The target is replication factor A protein 3 from Tremellomycetes.

Target sequence: MSLFGPTPRVNAARLAQYKSQTVRLTGKVVRMDGDTAIIEASDGGQVQIKLHREANISDPFVEILGKVNDDLTIKVFSSMNLGSDLDLGVVEKVVQLAHTDKASGVFSD

Starting minibinder sequence: ERRVKERLREILRGATKAIQVLIEDFMRGSLETIDEFLKELSEESPEVRRIYREFREILREER

Folding the sequences together gives this model.
């Protein structure tokens, strides 16, 4: 097991298989509503996230580290601002590569 | 391999933060895996295409 424990990078369609697990979600902030936000994931799916009051989301594009709930929302542990200009197609390709057989051992260990 | 990865990380410092974060995901892999993944990403992004060209030059230089 890696000391840094690579965390799976996901899109919206993959959330159901990661219930109760910590994941990384990269996407575009669609809306902020107090303690929650809606993120457009790399596959176009919208994901509701539950923010800690100290979360600092200030850019249109972000990476979220958090635990997937049974209702497929994400409890955010950490966030990272990624700027205003990110092609979600690139993000989706990375997600796809992370889940191929040739990625075995690269992303997970 | 370590020297090649160090030079690649230097190139990544000049990239947008988002691209740095995405490519860092697979920097643990072999150079063969990194080459393959960068090639595929270069089809999606001019920025990654530029990074891939520089990476190929590093590979040539380090032979």
């Amino acid at each position: 097991m890696s000391l840094f424990g690579p965390t799976p990078r996901v899109n919206a369609a993959r959330l159901a298989q990661y219930k109760s697990q910590t994941v990384r979600l990269t996407g575009k902030v669609v809306r902020m509503d107090g303690d929650t936000a809606i993120i457009e994931a790399s596959d176009g799916g919208q994901v509701q996230i539950k923010l800690h009051r100290e979360a600092n989301i200030s850019d249109p594009f972000v990476e979220i580290l958090g635990k997937v709930n049974d209702d497929l929302t994400i409890k955010v542990f950490s966030s990272m601002n990624l700027g205003s200009d990110l092609d979600l197609g690139v993000v989706e390709k990375v997600v796809q590569l992370a889940h191929t057989d040739k990625a075995s051992g690269v992303f997970s260990d | 391999e370590r020297r090649v990865k160090e030079r690649l990380r230097e190139i990544l410092r000049g990239a947008t933060k988002a691209i740095q974060v995405l490519i860092e995901d697979f920097m643990r892999g072999s150079l063969e895996t990194i080459d393959e993944f960068l090639k595929e990403l270069s089809e999606e992004s001019p920025e990654v295409r530029r990074i891939y060209r520089e990476f190929r030059e590093i590979l040539r230089e380090e032979r």

All structures and binding effects here are model predictions, and experiments might show something different.

## Trial 1: E44M and S45Y

With E44M and S45Y, the binder ranks far lower than the starting design. In the parent sequence, Glu44 of helix 3 packs against the target's Val90 and Lys93, and the adjoining loop residue Ser45 grazes Val90. The variant has no reliable modelled pose, so its contacts cannot explain the loss, and both mutations are dropped.

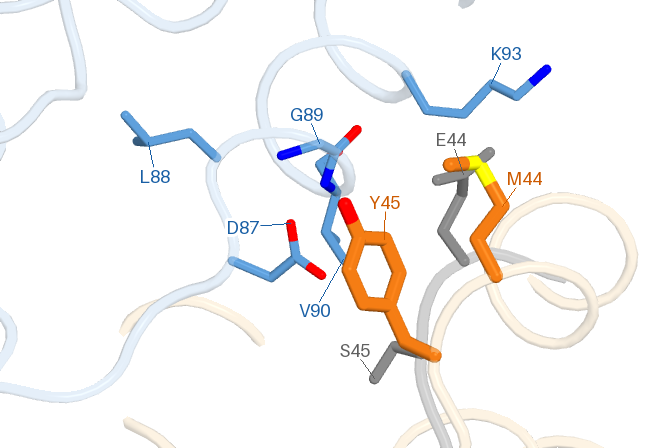
E44M and S45Y, laid onto the parent's pose near target Val90 and Lys93, with old side chains in gray, new ones in orange and target residues in blue. In every panel, a dashed line is a polar contact in that particular model; some don't hold up in repeat predictions, and the text doesn't count them.

## Trial 2: E40Q and E44L

Together, E40Q and E44L in helix 3 are predicted to strengthen binding. Glu40 forms a salt bridge with target Lys93 and packs on Leu97; Gln40 instead hydrogen-bonds to Lys93 and lies against it. Leu44 keeps the contacts of Glu44 with target Val90 and Lys93. Leucine plausibly suits a valine and the hydrocarbon stem of a lysine better than glutamate does, although neither mutation is tested alone. Both are carried forward.

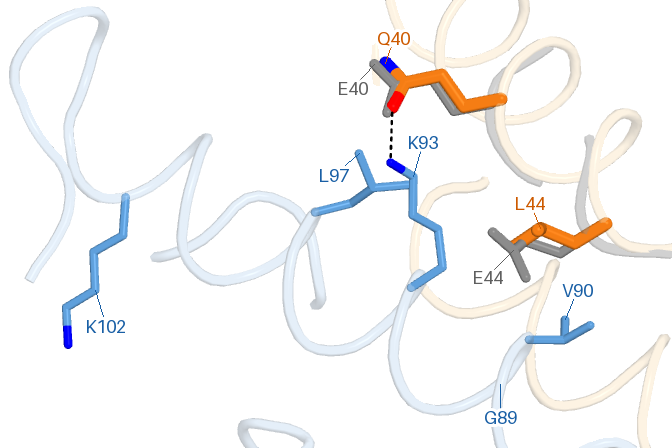
E40Q and E44L beside target Val90, Lys93 and Leu97.

## Trial 3: T16S

The T16S variant scores about level with the parent sequence. Neither threonine nor serine at this loop position makes a lasting contact with the target, so the lost methyl group seems to matter little. Thr16 stays.

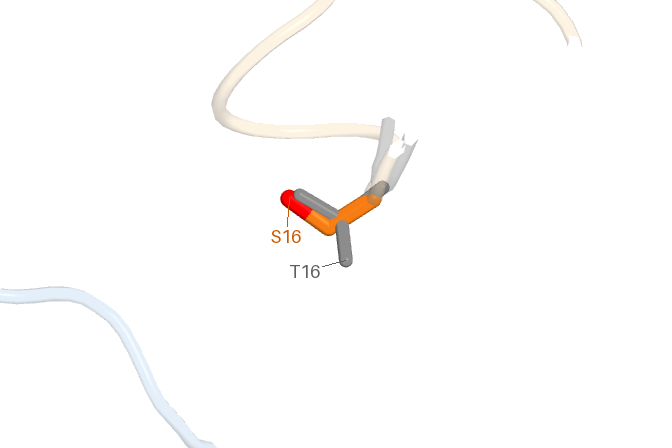
T16S, with no target residue near enough to draw.

## Trial 4: E1S

E1S makes the binder far more likely to bind, by the model. Neither Glu1 nor Ser1 touches the target steadily, so the contacts do not account for the gain. Removing a negative charge at the amino terminus might alter overall electrostatics or the start of the first helix, but that is conjecture. Ser1 joins the parent sequence.

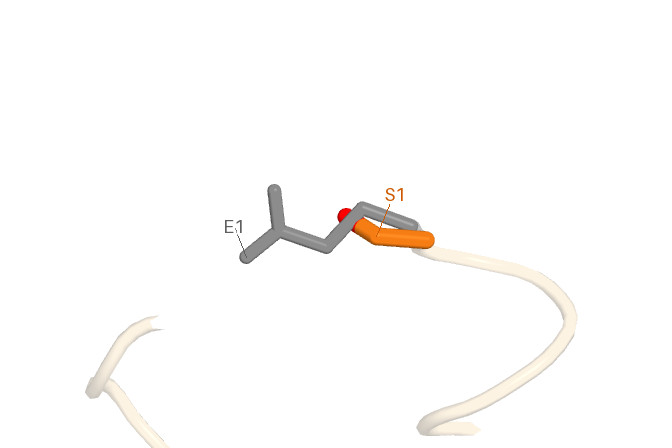
E1S, with no target residue within drawing range.

## Trial 5: E36D and L41A

The helix 3 pair E36D and L41A scores below the parent sequence. Binder Leu41 rests on Lys93, Val94 and Leu97 of a target helix, whereas Ala41 reaches only Val90. Position 36 trades a marginal contact with target Lys102 for one with Leu97. Lost hydrophobic packing at 41 is the likelier cause, though the pairing leaves this open. Neither mutation is kept.

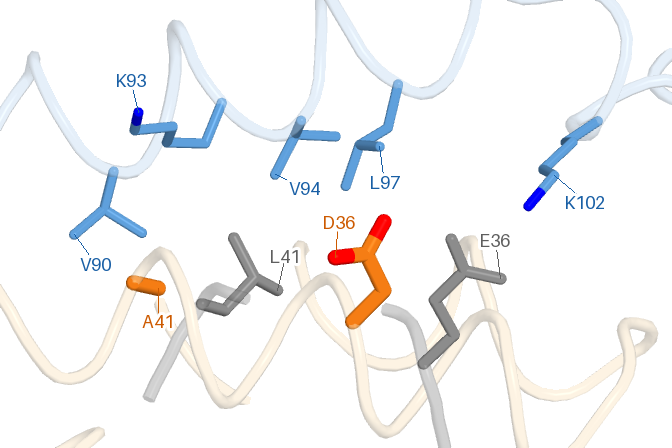
E36D and L41A with target Val90, Lys93, Val94, Leu97 and Lys102.

## Trial 6: A18V and L44G

Combining A18V with L44G is predicted to weaken binding greatly. Val18, in helix 2, meets target Leu86 just as alanine does. Gly44 gives up leucine's packing on target Val90 and Lys93 and only brushes Asp87 and Val90. Glycine has no side chain to bury and tends to destabilize helices, which could explain the drop, but valine may contribute too. The parent sequence stands.

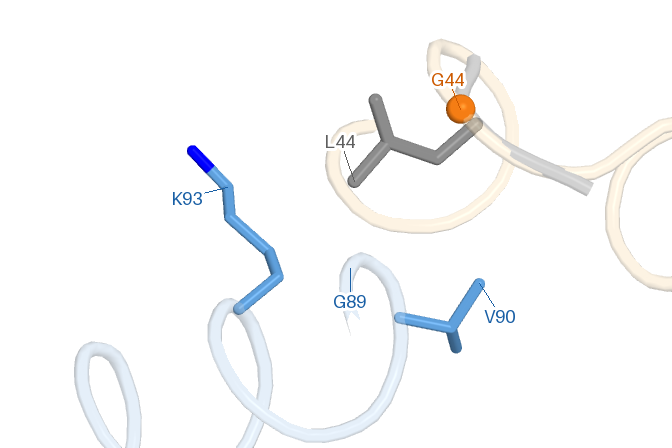
L44G near target Gly89, Val90 and Lys93.

## Trial 7: F37K and L44V

F37K with L44V leaves the ranking essentially unchanged. Phe37, in helix 3, packs on target Leu3, Phe4, Leu97 and Lys102. Lys37 retains only Leu97 among these but adds a salt bridge to Asp101, which may offset the missing ring. Val44 preserves the contacts with target Val90 and Lys93, suggesting that a smaller hydrophobic side chain can serve there. The pair is not adopted.

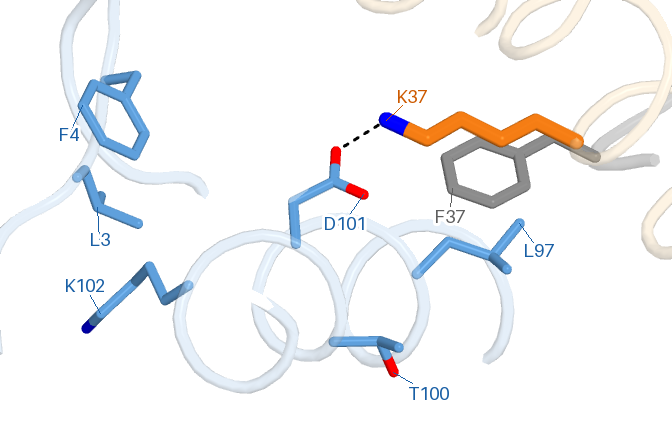
F37K among target Leu3, Phe4, Leu97, Asp101 and Lys102.

## Trial 8: V21I

With V21I, predicted binding is about the same. Val21, in helix 2, lies at the edge of contact with target Arg9, Glu63, Met80 and Leu82. The longer isoleucine packs on Glu63, Met80 and Leu82 and forms a hydrogen bond to Arg9 involving the backbone. Closer packing evidently need not help on this partly charged patch, and Val21 remains.

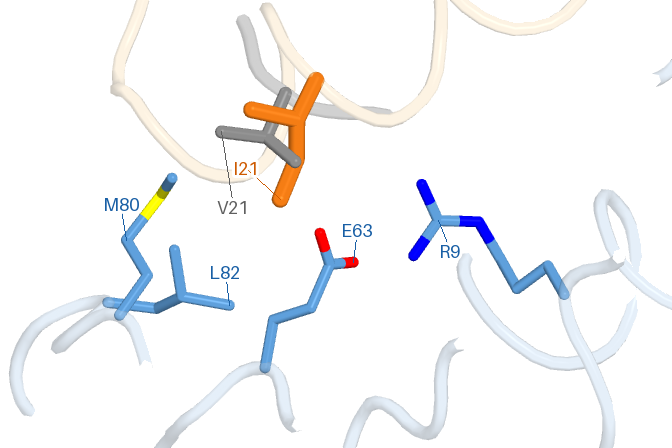
V21I facing target Arg9, Glu63, Met80 and Leu82.

## Trial 9: A18P and G29L

A variant carrying A18P and G29L ranks alongside the parent sequence. Pro18 adds target Leu82 to alanine's contact with Leu86. In the loop after helix 2, Gly29 barely reaches target Leu3, while Leu29 makes a backbone hydrogen bond with Ser108. These gains may be cancelled elsewhere, since binder Leu22 leaves target Val91, and binder Phe26 and Phe37 leave Phe4. Neither mutation is retained.

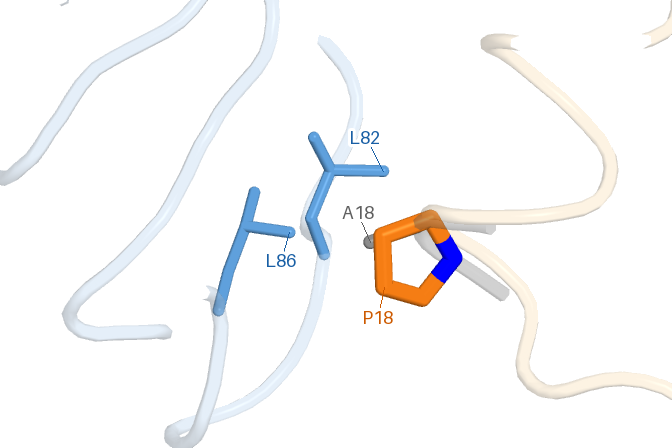
A18P next to target Leu82 and Leu86.

## Trial 10: E32F and L41I

Introducing E32F and L41I makes no clear difference to the ranking. Glu32, in helix 3, only skims target Lys102, and phenylalanine finds no steady partner there. Ile41 loses target Lys93 but still packs on Val94 and Leu97, so it appears to preserve the hydrophobic part of leucine's role. The parent sequence is unchanged.

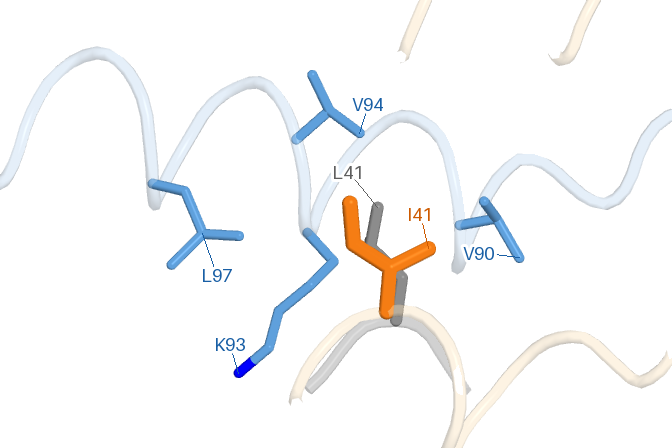
L41I against target Val90, Lys93, Val94 and Leu97.

## Trial 11: V21H and G29Y

The variant with V21H and G29Y ranks higher than the parent sequence. His21 replaces valine's marginal contacts with packing on target Glu63, Met80 and Leu82, and it hydrogen-bonds to Glu63. Tyr29, unlike glycine, packs on target Ala103 and makes a backbone hydrogen bond with Ser108. The pose also shifts: binder Ser1 meets target Asp109, binder Lys17 hydrogen-bonds to the backbone of Asn81, and binder Leu22 leaves Arg9 and Val91.

Ile21 and Leu29 made some of the same contacts without a gain, so histidine's bond to the carboxylate or tyrosine's added packing may be what counts. Their effects cannot be separated, and both mutations are carried forward.

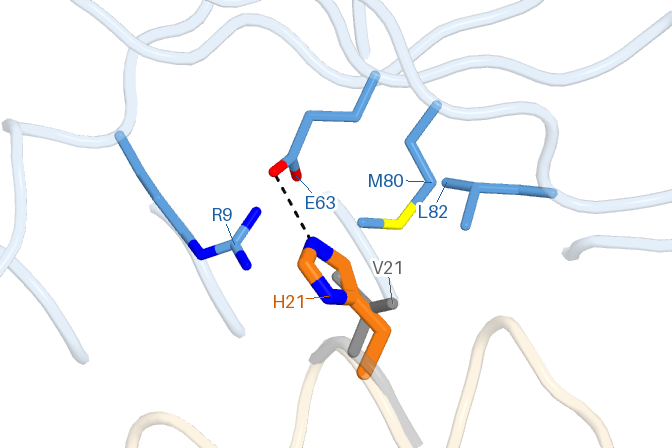
V21H with target Arg9, Glu63, Met80 and Leu82.

## Trial 12: A18M

A18M leaves the binder less likely to bind, by the model. Methionine contacts the same target residues that alanine now does, Leu82 and Leu86, while binder His21 loses Leu82 and binder Leu44 loses Val90. The long side chain may displace its neighbours at a site that accommodates the compact alanine and, in trial 9, proline. Ala18 stays.

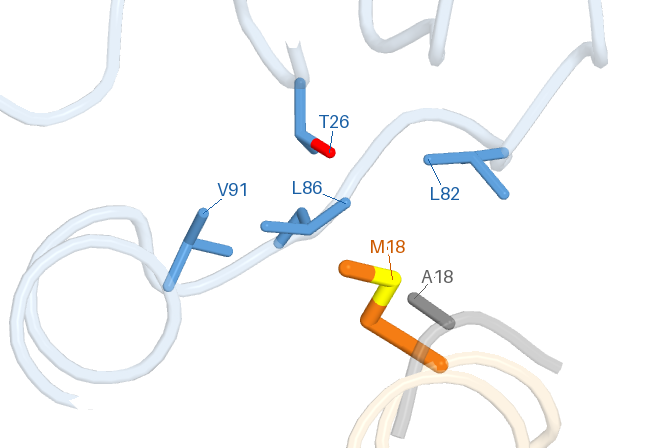
A18M near target Thr26, Leu82, Leu86 and Val91.

## Trial 13: A18V and R28M

Paired in helix 2, A18V and R28M rank lower than the parent sequence. Val18 keeps alanine's contacts with target Leu82 and Leu86, but binder His21 again loses Leu82. Arg28 packs on target Pro6 and Phe107 and shares a backbone-to-backbone hydrogen bond with Ser108; Met28 retains only Pro6. Crowding at 18, a looser hold on the target's carboxy-terminal tail, or both could be responsible. The mutations are discarded.

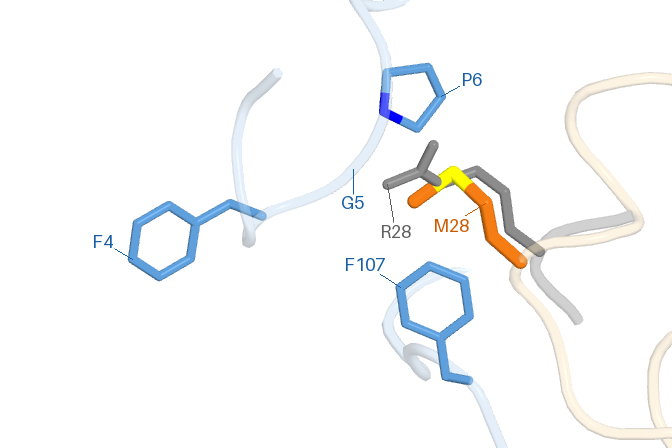
R28M beside target Phe4, Gly5, Pro6 and Phe107.

## Trial 14: E36M

E36M scores on a par with the parent sequence. Methionine packs on target Lys102, which Glu36 hardly touches, while binder Ser1 loses its contact with Asp109. Packing against a flexible lysine seems to be worth little here, and Glu36 is kept.

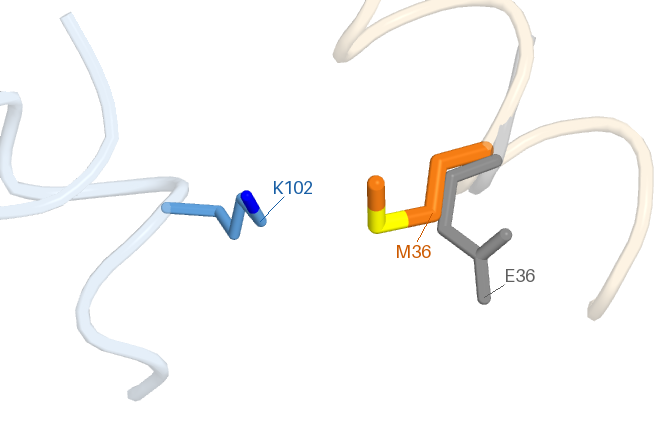
E36M alongside target Lys102.

## Trial 15: L22K and F37H

L22K and F37H together score far below the parent sequence. In the parent, Leu22 of helix 2 packs on target Val94, and Phe37 on Leu97, Lys102 and Ala103. No dependable pose emerges for the variant, so any explanation is tentative. Since position 37 tolerated lysine in trial 7, a charge placed against Val94 is the stronger suspect. Both mutations are dropped.

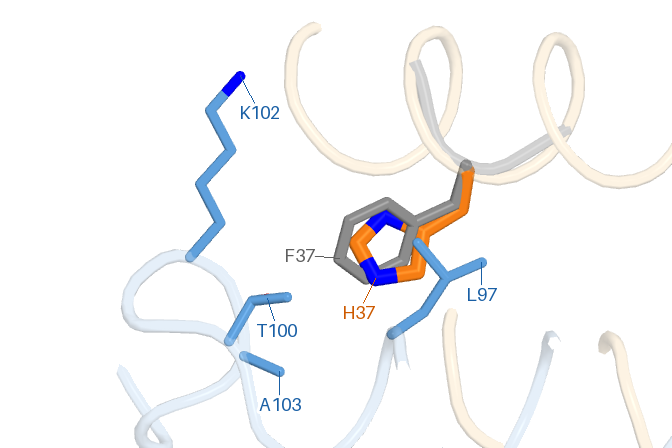
F37H, laid onto the parent's pose, near target Leu97, Thr100, Lys102 and Ala103.

## Trial 16: D25E and S30F

A large loss of binding is predicted for D25E with S30F. Asp25, in helix 2, forms salt bridges with target Arg9 and Arg24, whereas Glu25 scarcely touches either despite having the same charge. Loop residue Ser30 grazes target Ser108 and Asp109, while Phe30 packs on Pro6. The pose shifts, and binder Leu22 loses target Val94. Glutamate's extra length may spoil the salt-bridge geometry, or the new ring may pull the binder out of position. Neither mutation is adopted.

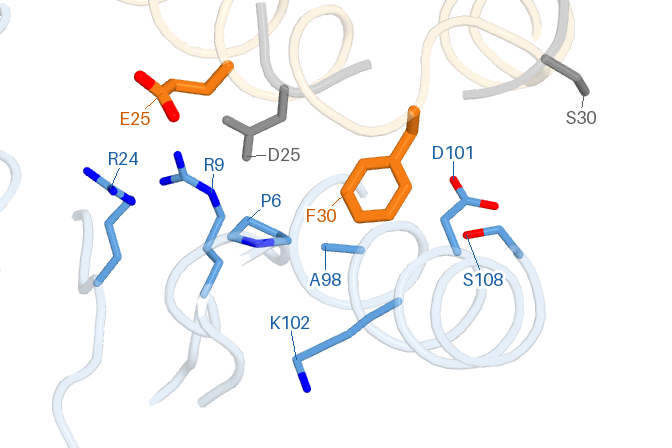
D25E and S30F with target Pro6, Arg9, Arg24 and Ser108.

## Trial 17: L41A

On its own, L41A ranks far lower than the parent sequence. As in trial 5, alanine touches target Val90 in place of Lys93, Val94 and Leu97, and binder Phe37 also loses Lys102 and Ala103. This trial ties the loss to position 41. Given that isoleucine was tolerated, the site appears to need a bulky aliphatic side chain, and Leu41 is retained.

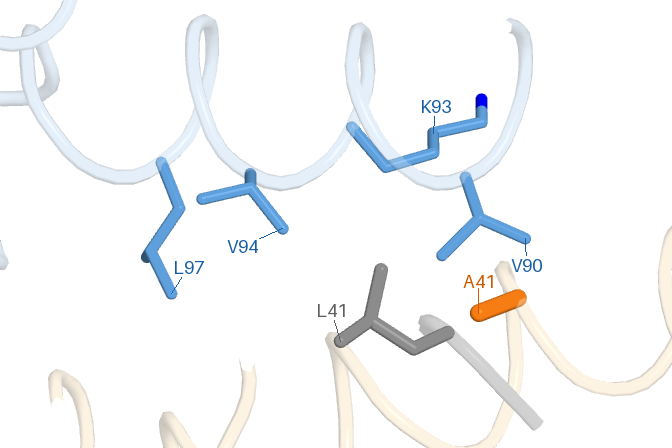
L41A opposite target Val90, Lys93, Val94 and Leu97.

## Trial 18: L22A and F37Y

With L22A and F37Y, the binder is much less likely to bind, by the model. Ala22 still touches target Val94, though with less surface to bury than leucine. Tyr37 keeps its packing on target Leu97 but not on Lys102 or Ala103, and hydrogen-bonds to Thr100 and the backbones of Leu97 and Ala103. Binder His21 no longer packs on target Glu63 or Leu82. The new hydrogen bonds apparently do not repay the lost packing, though either mutation could be at fault. The parent sequence stands.

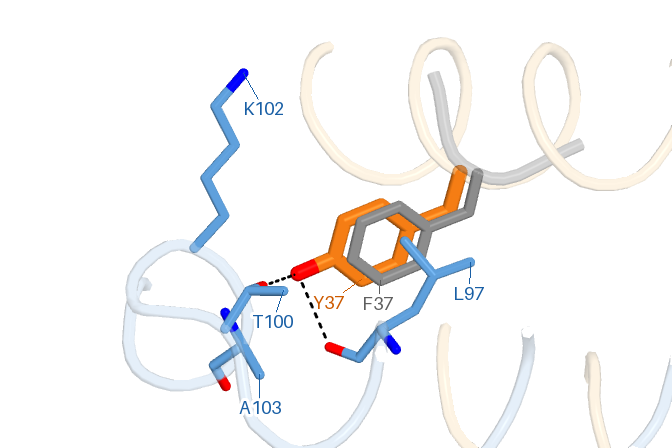
F37Y among target Leu97, Thr100, Lys102 and Ala103.

## Trial 19: Y29V and F37L

Y29V combined with F37L is predicted to weaken binding. Val29 packs on target Phe107 but lacks tyrosine's contact with Ala103 and its backbone hydrogen bond with Ser108. Leu37 lies on target Val94 and Leu97, giving up Lys102 and Ala103. Removing both rings may loosen the hold on the target loop around Ala103. Neither mutation is kept.

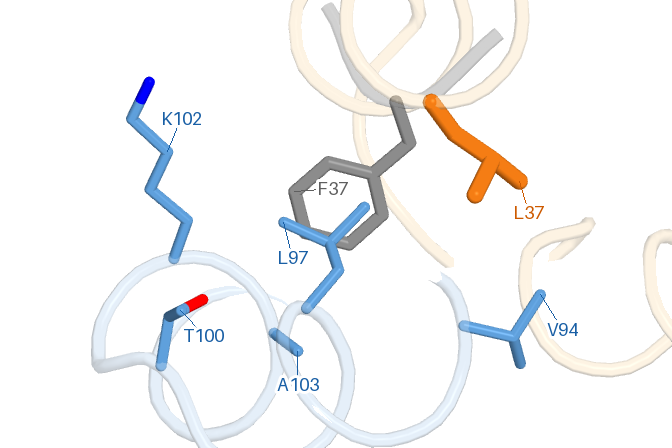
F37L near target Val94, Leu97, Lys102 and Ala103.

## What the predictions favor

The best design is that of trial 11, which carries E1S, V21H, G29Y, E40Q and E44L. It ranks far higher than the starting design, and its interface is predicted with confidence.

Final sequence: SRRVKERLREILRGATKAIQHLIEDFMRYSLETIDEFLKQLSELSPEVRRIYREFREILREER

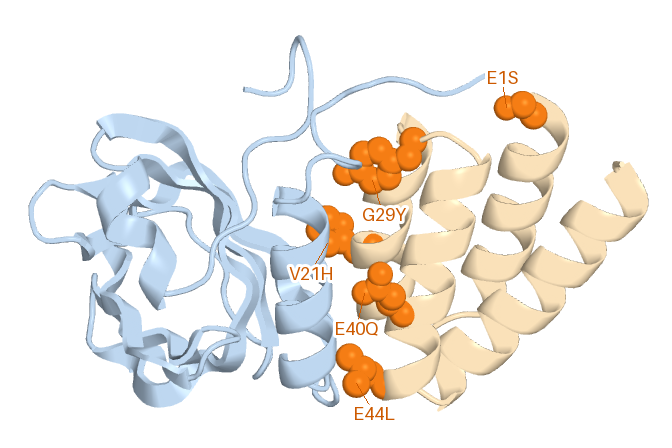
The final complex, with the target in pale blue, the binder in pale orange and the side chains that differ from the start as orange spheres.

The predictions favor hydrophobic side chains along the target helix bearing Val90, Lys93, Val94 and Leu97. The clearest need is leucine or isoleucine at binder position 41, supported by leucine at 22 and leucine or valine at 44, the last alongside Gln40. Phe37 links this helix to the following target loop, although lysine, with a salt bridge to Asp101, can apparently substitute.

Elsewhere they favor a compact residue at binder position 18 against target Leu82 and Leu86, His21 bonded to Glu63, and Asp25 paired with Arg9 and Arg24. Binder Arg28 and Tyr29 hold the target's tail through packing and backbone hydrogen bonds with Ser108. Serine is strongly preferred to glutamate at binder position 1, for reasons the contacts leave unclear.

Alanine at binder position 41 and methionine at 18 should be avoided, as each is unfavorable alone. Glycine at 44, lysine or alanine at 22, glutamate at 25 and valine at 18 also warrant caution, though they appear only in paired mutations.